A glutamine sits near the middle of this site, on a helix of the target where small and greasy side chains share the surface with acidic ones. It offers both a polar group to bond with and a flat surface to pack against, so a binder has to deal with both. The target is an ESAT-6-like protein from Eubacteriales, and the binder is an antibody Fv with a heavy chain (HC) and a light chain (LC). Every structure and every binding effect described here comes from computation, not from experiment.

Target: MADVNNIKLSPEQMEAKAAEFNTRCEEFNQVVSTMRNMVTSLCDEWAGHSSQAFYDQFQSLEPSFTATSDLITSIAQQLRDVSAAMQSIDQEIAGKIGAM

Starting design, HC then LC: VH: QVQLQESGPGLVKPSETLSLTCTVSGGSISDKRYLWGWIRQPPGKGLEWIGSIFPSGSTSYNPSLKSRVTISVDTSKNQFSLKMNSMTAADTAVYYCARERLVIEEGDTISLFTIIDYWGQGTLVTVSS VL: QSALTQPPSVSGAPGQRVAISCTGSSADIGYGNGVHWYQQLPRTAPKLLIYGSSKRASGVPDRFSGSQSGTSASLVITGLQPEDEADYFCQSGGFLGQPQVFGTGTKVTVL

Modelled complex:
């Protein structure tokens, strides 16, 4: 086990980074929600064909926003799965030493 | 040693759903060190990753296939499965199940990746129109 | 979907050296993701040869070697033997959240 002053890949660090990705995902979703509200407000103030085209262009981005949010969430979960893998490897090594 | 065996129908009609199962022997599908994957190879062509699943149920999918693919794990049967909706002739391929192992390499930077260390023998799935 | 670029074929006489290139974008290779190599003998499943760009898998002869520089990787077979006639695929996808990407494949022919 390395000293705290040396950067090492640890289960605790992986889980901390996973939580940071969850937070960034929440921030991303809030930015998207804000933009959605801005577009709706602008379309309410405009009339005619141009406001509908603008609204439709924004709506075409919604699948991309969802995909981005899902990817960030998936990265966070994968970091937690790597943490579990690291702990399982450490337990296997400890078990072999203990059996001796 | 781990062994992987694909099972499922060899013939699927267009627009129907493919369902394949991979049975794991010589090891546990719940072993958190590993992921379980599906890869396919159209006849005479290259390899295409379909998706992978952790024992926790977390999945990653090829973006081009994600909308019609579901991978799941059944720990009680030591199996994992692939469902792929809306099959077409372009989906005709040999389908492989695989075990993936996490590799963490620490040098000047940290490298974190997976490798496929065991492959099933593959099962041909033909989509007949 | 993106793929890593490999030459479609290479050939050599027994005993000779052949090299297979594998190139991709910096998103696929150049971030230290490592490049892995698989051998696929005719009508069989692929088998891991090289991982992490240069490490041989268990049981792989030392005439197989790998290297990486930037966004380009290479598999080298020295002392080419008839049983090396196969398809070879590189693969990248070592960082979480990135899709696994295979190369287009290279057929090695032993003359």
């Amino acid at each position: 086990m390395a000293d705290v002053n040396n950067i090492k890949l640890s289960p605790e660090q992986m889980e901390a980074k996973a939580a940071e990705f969850n937070t960034r995902c929440e921030e991303f979703n809030q930015v998207v929600s804000t933009m959605r509200n801005m577009v709706t407000s602008l379309c309410d103030e405009w009339a005619g064909h141009s406001s509908q085209a603008f609204y439709d262009q924004f709506q075409s981005l919604e699948p991309s926003f969802t995909a981005t949010s899902d990817l960030i969430t998936s990265i966070a979960q994968q970091l937690r799965d790597v943490s579990a893998a690291m702990q399982s490897i450490d337990q296997e090594i400890a078990g072999k030493i203990g059996a001796m | 040693q781990v062994q992987l065996q694909e099972s499922g129908p060899g013939l699927v009609k267009p627009s129907e759903t493919l369902s394949l199962t991979c049975t794991v022997s010589g090891g546990s599908i719940s072993d958190k060190r590993y992921l379980w994957g599906w890869i396919r190879q159209p006849p005479g062509k290259g390899l295409e990753w379909i998706g992978s699943i952790f024992p926790s149920g977390s999945t990653s999918y090829n973006p081009s296939l994600k909308s019609r693919v579901t991978i799941s794990v059944d720990t009680s049967k030591n199996q994992f499965s692939l469902k792929m909706n809306s099959m077409t002739a372009a989906d005709t391929a040999v389908y492989y199940c695989a075990r993936e192992r996490l590799v963490i390499e620490e040098g000047d930077t940290i490298s974190l990746f997976t490798i496929i260390d065991y492959w099933g023998q593959g099962t041909l799935v033909t989509v007949s129109s | 979907q993106s793929a890593l670029t490999q030459p479609p074929s290479v050939s050599g006489a027994p005993g000779q050296r052949v090299a297979i290139s594998c190139t991709g974008s910096s998103a696929d290779i150049g971030y230290g993701n490592g490049v892995h190599w698989y051998q696929q003998l005719p009508r069989t499943a692929p088998k891991l040869l090289i991982y992490g760009s240069s490490k041989r898998a268990s049981g792989v002869p030392d005439r197989f070697s790998g290297s990486q520089s930037g966004t380009s990787a290479s598999l080298v077979i020295t002392g080419l033997q008839p049983e090396d006639e196969a398809d070879y695929f590189c693969q990248s996808g070592g960082f979480l959240g990135q899709p696994q990407v295979f190369g287009t494949g290279t057929k090695v022919t032993v003359l």

Residues are numbered sequentially along each chain. The glutamine is the target's Gln78, with Leu79, Val82, Ala85 and Ile89 along the same helix and Val4, Asn5 and Ile7 on a nearby loop. The starting design has no binding pose the model is sure of, so it is our first template, the design each new replacement is made on.

## Trial 1: LC G97L

The replacement is in CDR-L3, the third light-chain loop. It is predicted to stabilize the complex, and Leu97 joins the template. Gly97 has no reliable contact to compare with. Leu97 packs against the target's Leu71 and Ile75, and its backbone hydrogen-bonds to Gln78. Glycine has no side chain to bury, so the gain probably comes from the new greasy contact.

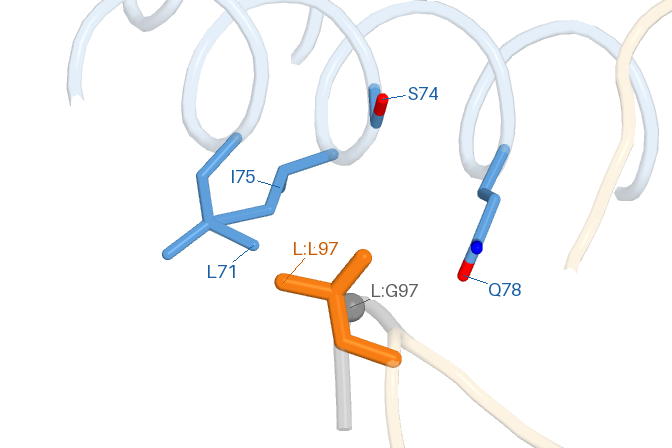
LC G97L, with the new side chain in orange, any old one in gray, and the target's Leu71, Ser74, Ile75 and Gln78 in blue. The close-ups each come from a single predicted structure, whose polar contacts are dashed; a bond that most other predictions lack is treated as absent in the text.

## Trial 2: HC S60T + I104P + L112I

One replacement is in CDR-H2 and two are in CDR-H3. Predicted binding is unchanged, and the template stays as it is. Ser60 hydrogen-bonds to Gln78, while Thr60 hardly meets it. Ile104 packs on Met86, and Pro104 on Ile89 instead. Leu112 packs on Leu9, whereas Ile112 only grazes Met14 and Val82. HC Ile110 and LC Phe95 also lose contacts. The contacts alone would suggest a loss, and they don't explain why none is computed.

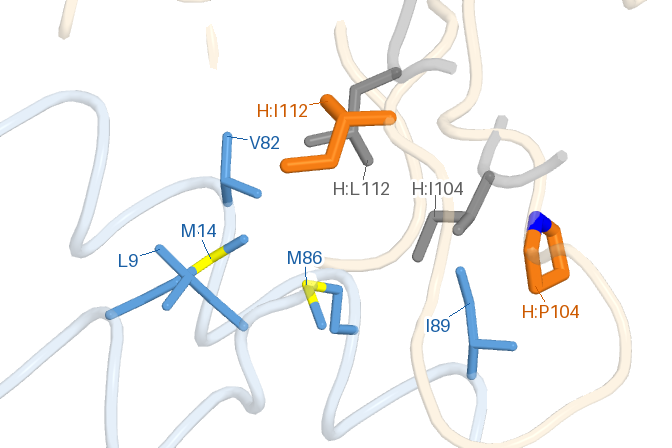
HC I104P and L112I, with the target's Leu9, Met14, Val82, Met86 and Ile89.

## Trial 3: HC K32A

Position 32 is in CDR-H1. This design is computed to be neither favorable nor unfavorable, so Lys32 remains. Lysine packs on the target's Ala84, and so does alanine. The long charged chain has no charged partner here, which may be why trimming it costs nothing.

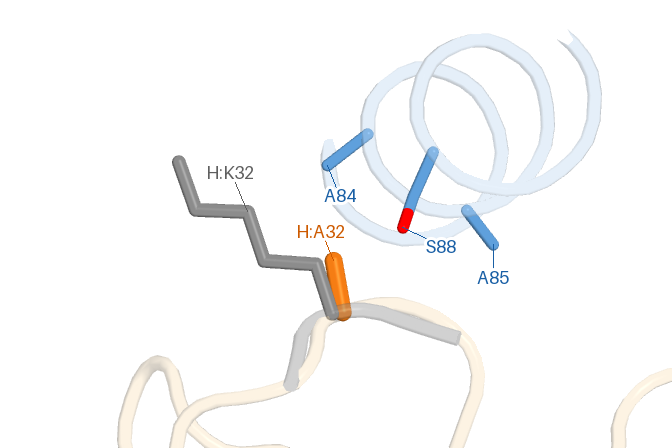
HC K32A, with the target's Ala84, Ala85 and Ser88.

## Trial 4: HC S56E

This replacement in CDR-H2 is predicted to destabilize the complex, and the template keeps Ser56. The serine hydrogen-bonds to the target's Asp81. Glu56 has no contact the model can place with confidence. Glutamate and aspartate are both negatively charged, so repulsion is the likely reason.

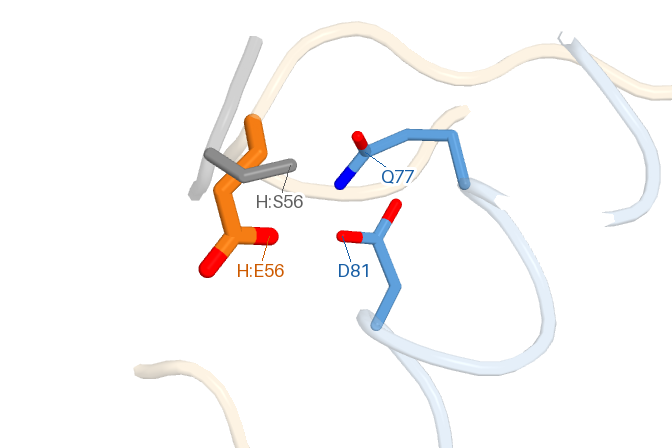
HC S56E, with the target's Gln77 and Asp81.

## Trial 5: HC I110Q + S111T

Both positions are in CDR-H3. The pair is computed to be favorable and enters the template. Ile110 packs on the target's Lys8 and Leu9. Gln110 still packs on Lys8, and its side chain now hydrogen-bonds to the backbone of Leu9. Position 111 has no lasting contact before or after, while the backbone of HC Gly107 gains a hydrogen bond to Lys8. A polar side chain may suit the exposed backbone at Leu9, though the two replacements aren't tested apart.

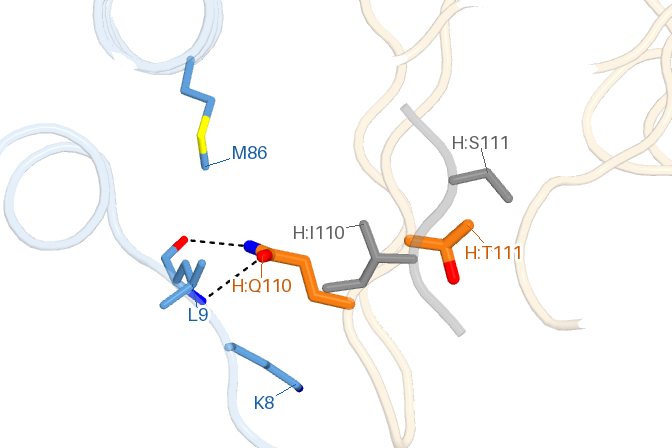
HC I110Q and S111T, with the target's Lys8, Leu9 and Met86.

## Trial 6: HC G107N

With this CDR-H3 replacement, predicted binding holds level, and Gly107 stays. The glycine's backbone hydrogen bond to Lys8 goes, and Asn107 has only a glancing contact with that lysine. That bond probably adds little to the computed binding.

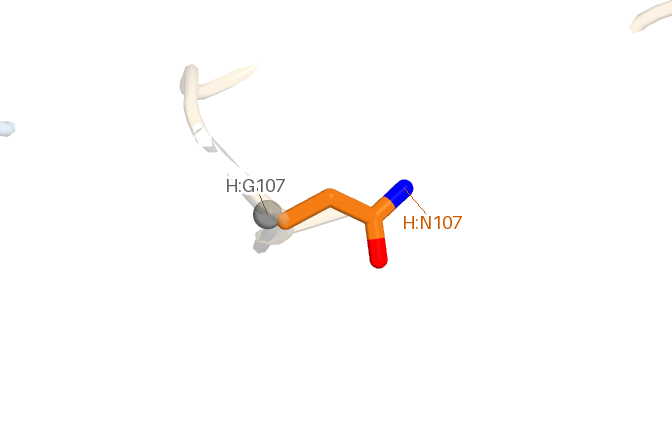
HC G107N, where no target residue is close enough to be drawn.

## Trial 7: HC S60R

Back in CDR-H2, arginine at 60 makes no real difference to predicted binding, and the template keeps serine. Ser60 hydrogen-bonds to Gln78, while Arg60 packs against it. Gln78 is neutral, so arginine's charge gains no partner there, and one kind of contact seems simply to replace another.

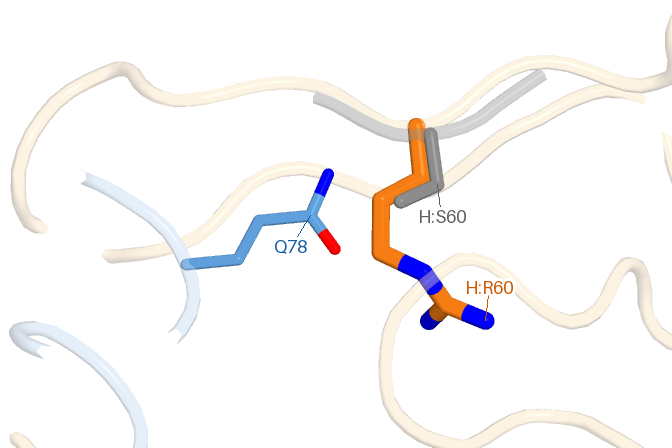
HC S60R, with the target's Gln78.

## Trial 8: HC F54Y + S60N + L102F

Two replacements are in CDR-H2 and one is in CDR-H3. Together they are predicted to stabilize the complex, and all three are carried forward. Phe54 packs on Asp81, and Tyr54 packs on Gln78 as well. Asn60 keeps serine's hydrogen bond to Gln78. Leu102 packs on Ala85 and Ile89, while Phe102 packs on Val82 and Ala85. HC Ser58 switches its hydrogen bond from Asp81 to Gln78, and Gly107 loses its bond to Lys8. Larger aromatic side chains may cover more of the helix, but no single replacement can claim the gain.

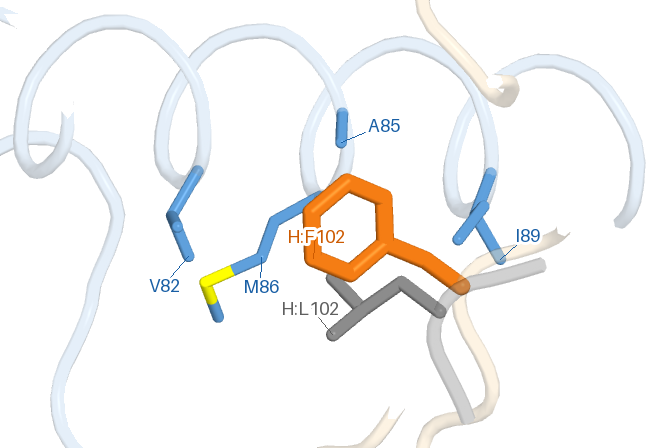
HC L102F, with the target's Val82, Ala85, Met86 and Ile89.

## Trial 9: HC S56V + R101G, LC L96Y

This design touches CDR-H2, CDR-H3 and CDR-L3. Predicted binding is greatly reduced, and none of the three is kept. Ser56 hydrogen-bonds to Asp81, Arg101 has no stable target contact, and LC Leu96 packs on Gln78, Leu79 and Val82. Afterwards the model is unsure of the contacts at all three positions. Valine can't replace serine's side-chain hydrogen bond, which may be part of the loss, but the replacements aren't separated.

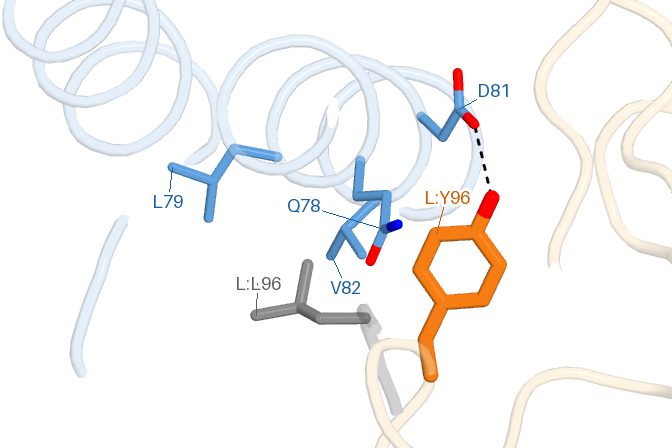
LC L96Y, with the target's Gln78, Leu79, Asp81 and Val82.

## Trial 10: LC L96F

Here position 96 in CDR-L3 changes alone. The replacement is computed to be favorable, and Phe96 enters the template. Leu96 packs on Gln78, Leu79 and Val82. Phe96 keeps the first two and trades Val82 for Val4. Elsewhere HC Leu112 gains packing on Ile7, while Phe102 loses Val82 and Gln110 loses Lys8 and Leu9. A larger, wholly nonpolar ring probably suits this greasy patch.

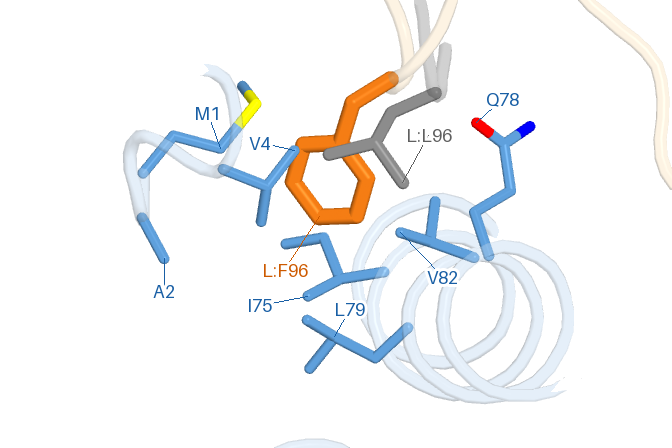
LC L96F, with the target's Met1, Ala2, Val4, Ile75, Gln78, Leu79 and Val82.

## Trial 11: HC I104K

In CDR-H3, lysine at 104 is predicted to destabilize the complex, and Ile104 stays. The isoleucine packs on the target's Ile7 and Ile89. Lys104 gives that up for a salt bridge with Asp90. The new charge pair apparently doesn't repay the lost greasy packing.

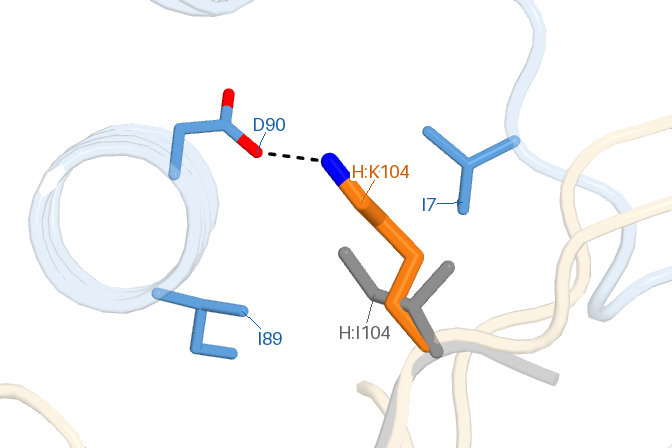
HC I104K, with the target's Ile7, Ile89 and Asp90.

## Trial 12: HC K32A

The CDR-H1 replacement from Trial 3 returns on the newer template. Again predicted binding is unchanged, and Lys32 stays. Both side chains pack on Ala84, and HC Ser58 picks up packing on Gln77. As before, the lysine's charge seems to do little.

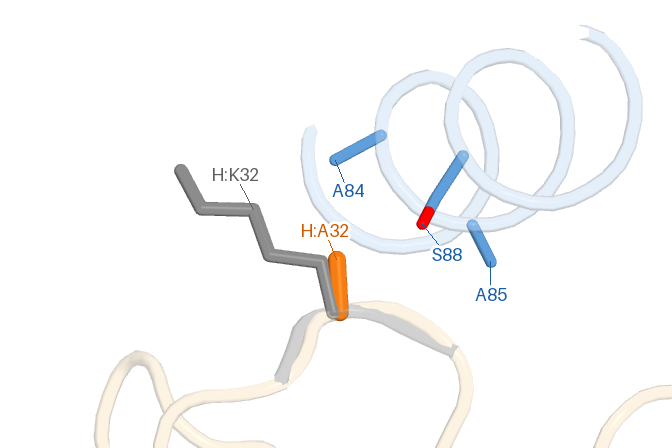
HC K32A on the newer template, with the target's Ala84, Ala85 and Ser88.

## Trial 13: HC K32S + LC N33E

These sit in CDR-H1 and CDR-L1. The pair is computed to be unfavorable, and neither is kept. Ser32 still packs on Ala84 and adds hydrogen bonds to its backbone and to Ser88. LC Asn33 hydrogen-bonds to the target's Asn5, but Glu33 finds no lasting contact. HC Phe102 gains Val82, while HC Leu112 loses Ile7 and LC Leu97 loses Ser74. The lost polar contact at Asn5 may matter, though the pair isn't split.

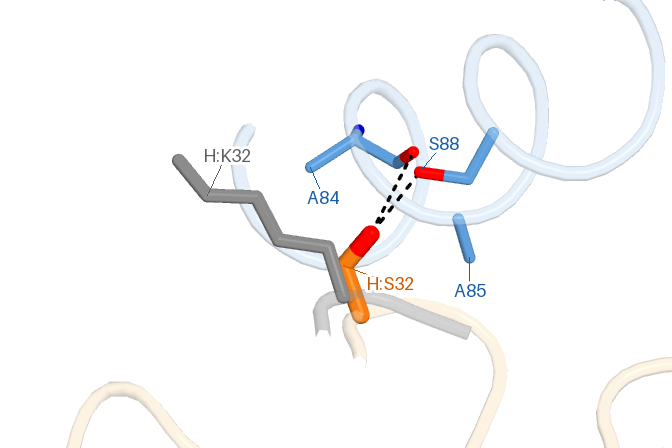
HC K32S, with the target's Ala84, Ala85 and Ser88.

## Trial 14: HC Y54L + F102Y, LC F96M

All three replacements change aromatic positions, in CDR-H2, CDR-H3 and CDR-L3. Together they are predicted to destabilize the complex strongly, and the template stands. Leu54 keeps Asp81 but loses Gln78. Tyr102 holds Ala85 and adds Val82. Met96 keeps Gln78 and Leu79 but swaps Val4 for Ile75. The whole pose shifts, and the hydrogen bonds from HC Ser58, Thr59 and Asn60 to Gln78 disappear. New contacts, including a salt bridge between HC Glu106 and Lys8, don't make up for it. Losing so many polar contacts at Gln78 probably hurts, but no one replacement can be blamed.

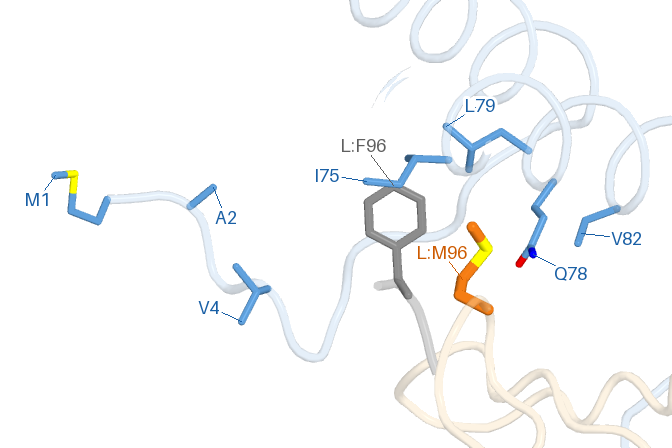
LC F96M, with the target's Met1, Ala2, Val4, Ile75, Gln78, Leu79 and Val82.

## Trial 15: LC F96H + L97M

Both replacements are in CDR-L3. Predicted binding drops sharply, and the template keeps Phe96 and Leu97. Phe96 packs on Val4, Gln78 and Leu79, while His96 only brushes Gln78. Met97 still packs on Ile75 and Gln78 but loses Ser74 and the backbone hydrogen bond to Gln78. Histidine is more polar than phenylalanine, so it probably fits this greasy patch poorly, though Met97 may share the blame.

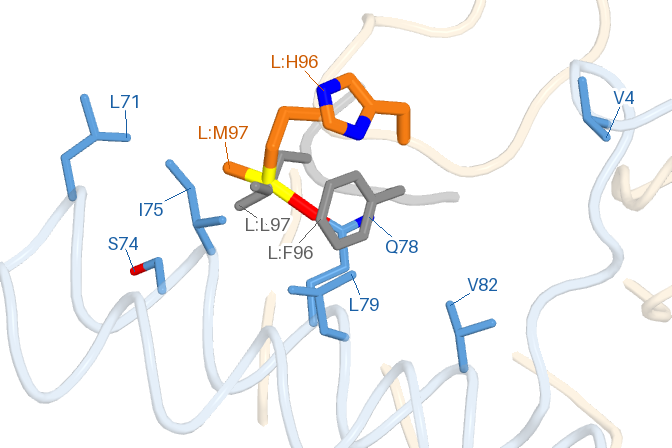
LC F96H and L97M, with the target's Val4, Leu71, Ser74, Ile75, Gln78, Leu79 and Val82.

## Trial 16: LC G32D

This CDR-L1 replacement is computed to be unfavorable, and Gly32 remains. The glycine hardly meets Asn5, whereas Asp32 packs on and hydrogen-bonds to the target's Asn6. Yet LC Leu97 loses Ser74 and its backbone bond to Gln78, and HC Leu112 loses Ile7. The local gain seems not to cover those losses.

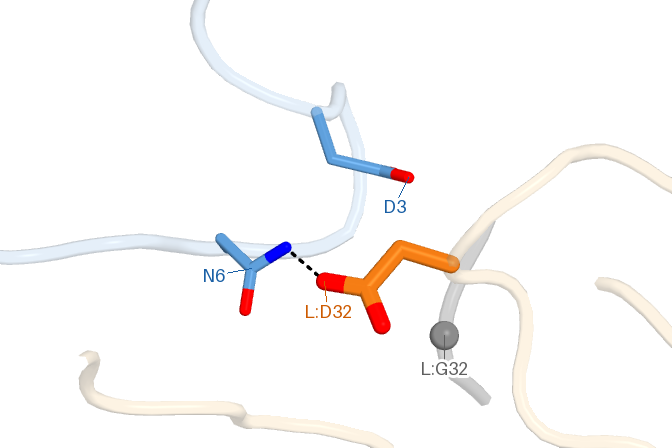
LC G32D, with the target's Asp3 and Asn6.

## The design that stands

The best design is the template set in Trial 10. It carries HC F54Y, S60N, L102F, I110Q and S111T, with LC L96F and G97L. Its predicted binding is far better than the start's, and the model is moderately confident of its interface.

Final design, HC then LC: VH: QVQLQESGPGLVKPSETLSLTCTVSGGSISDKRYLWGWIRQPPGKGLEWIGSIYPSGSTNYNPSLKSRVTISVDTSKNQFSLKMNSMTAADTAVYYCARERFVIEEGDTQTLFTIIDYWGQGTLVTVSS VL: QSALTQPPSVSGAPGQRVAISCTGSSADIGYGNGVHWYQQLPRTAPKLLIYGSSKRASGVPDRFSGSQSGTSASLVITGLQPEDEADYFCQSGGFFLQPQVFGTGTKVTVL

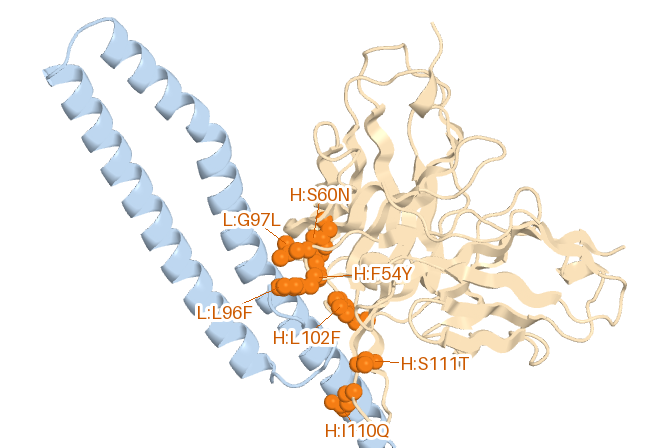
The whole final complex, target in pale blue and binder in pale orange, with side chains that differ from the start as orange spheres.

## What this target wants

The predictions favor a greasy light-chain tip. At LC 97, leucine beats glycine. At LC 96, phenylalanine beats leucine, while tyrosine, methionine and histidine appear only in combinations that do much worse. LC Phe95 packs beside them on Val4 and Val82.

Around Gln78 and Asp81, CDR-H2 does best with small polar side chains and an aromatic one at HC 54. HC 56 should stay free of negative charge, and serine suits it. HC 60 is tolerant: arginine does as well as serine, and asparagine belongs to a favorable trio.

In CDR-H3, HC 104 should not be lysine. Isoleucine serves well there, and proline passes within a neutral trio. An aromatic at HC 102 and glutamine at HC 110 both arrive in favorable company, so their own shares are uncertain.

HC 32 can lose its lysine for alanine at no predicted cost. HC Arg33, never varied, forms a salt bridge with Glu92 and looks worth keeping. In CDR-L1, the predictions favor glycine over aspartate at LC 32 and, less certainly, asparagine over glutamate at LC 33. Above all, a new contact is no guarantee: it can cost more elsewhere than it brings.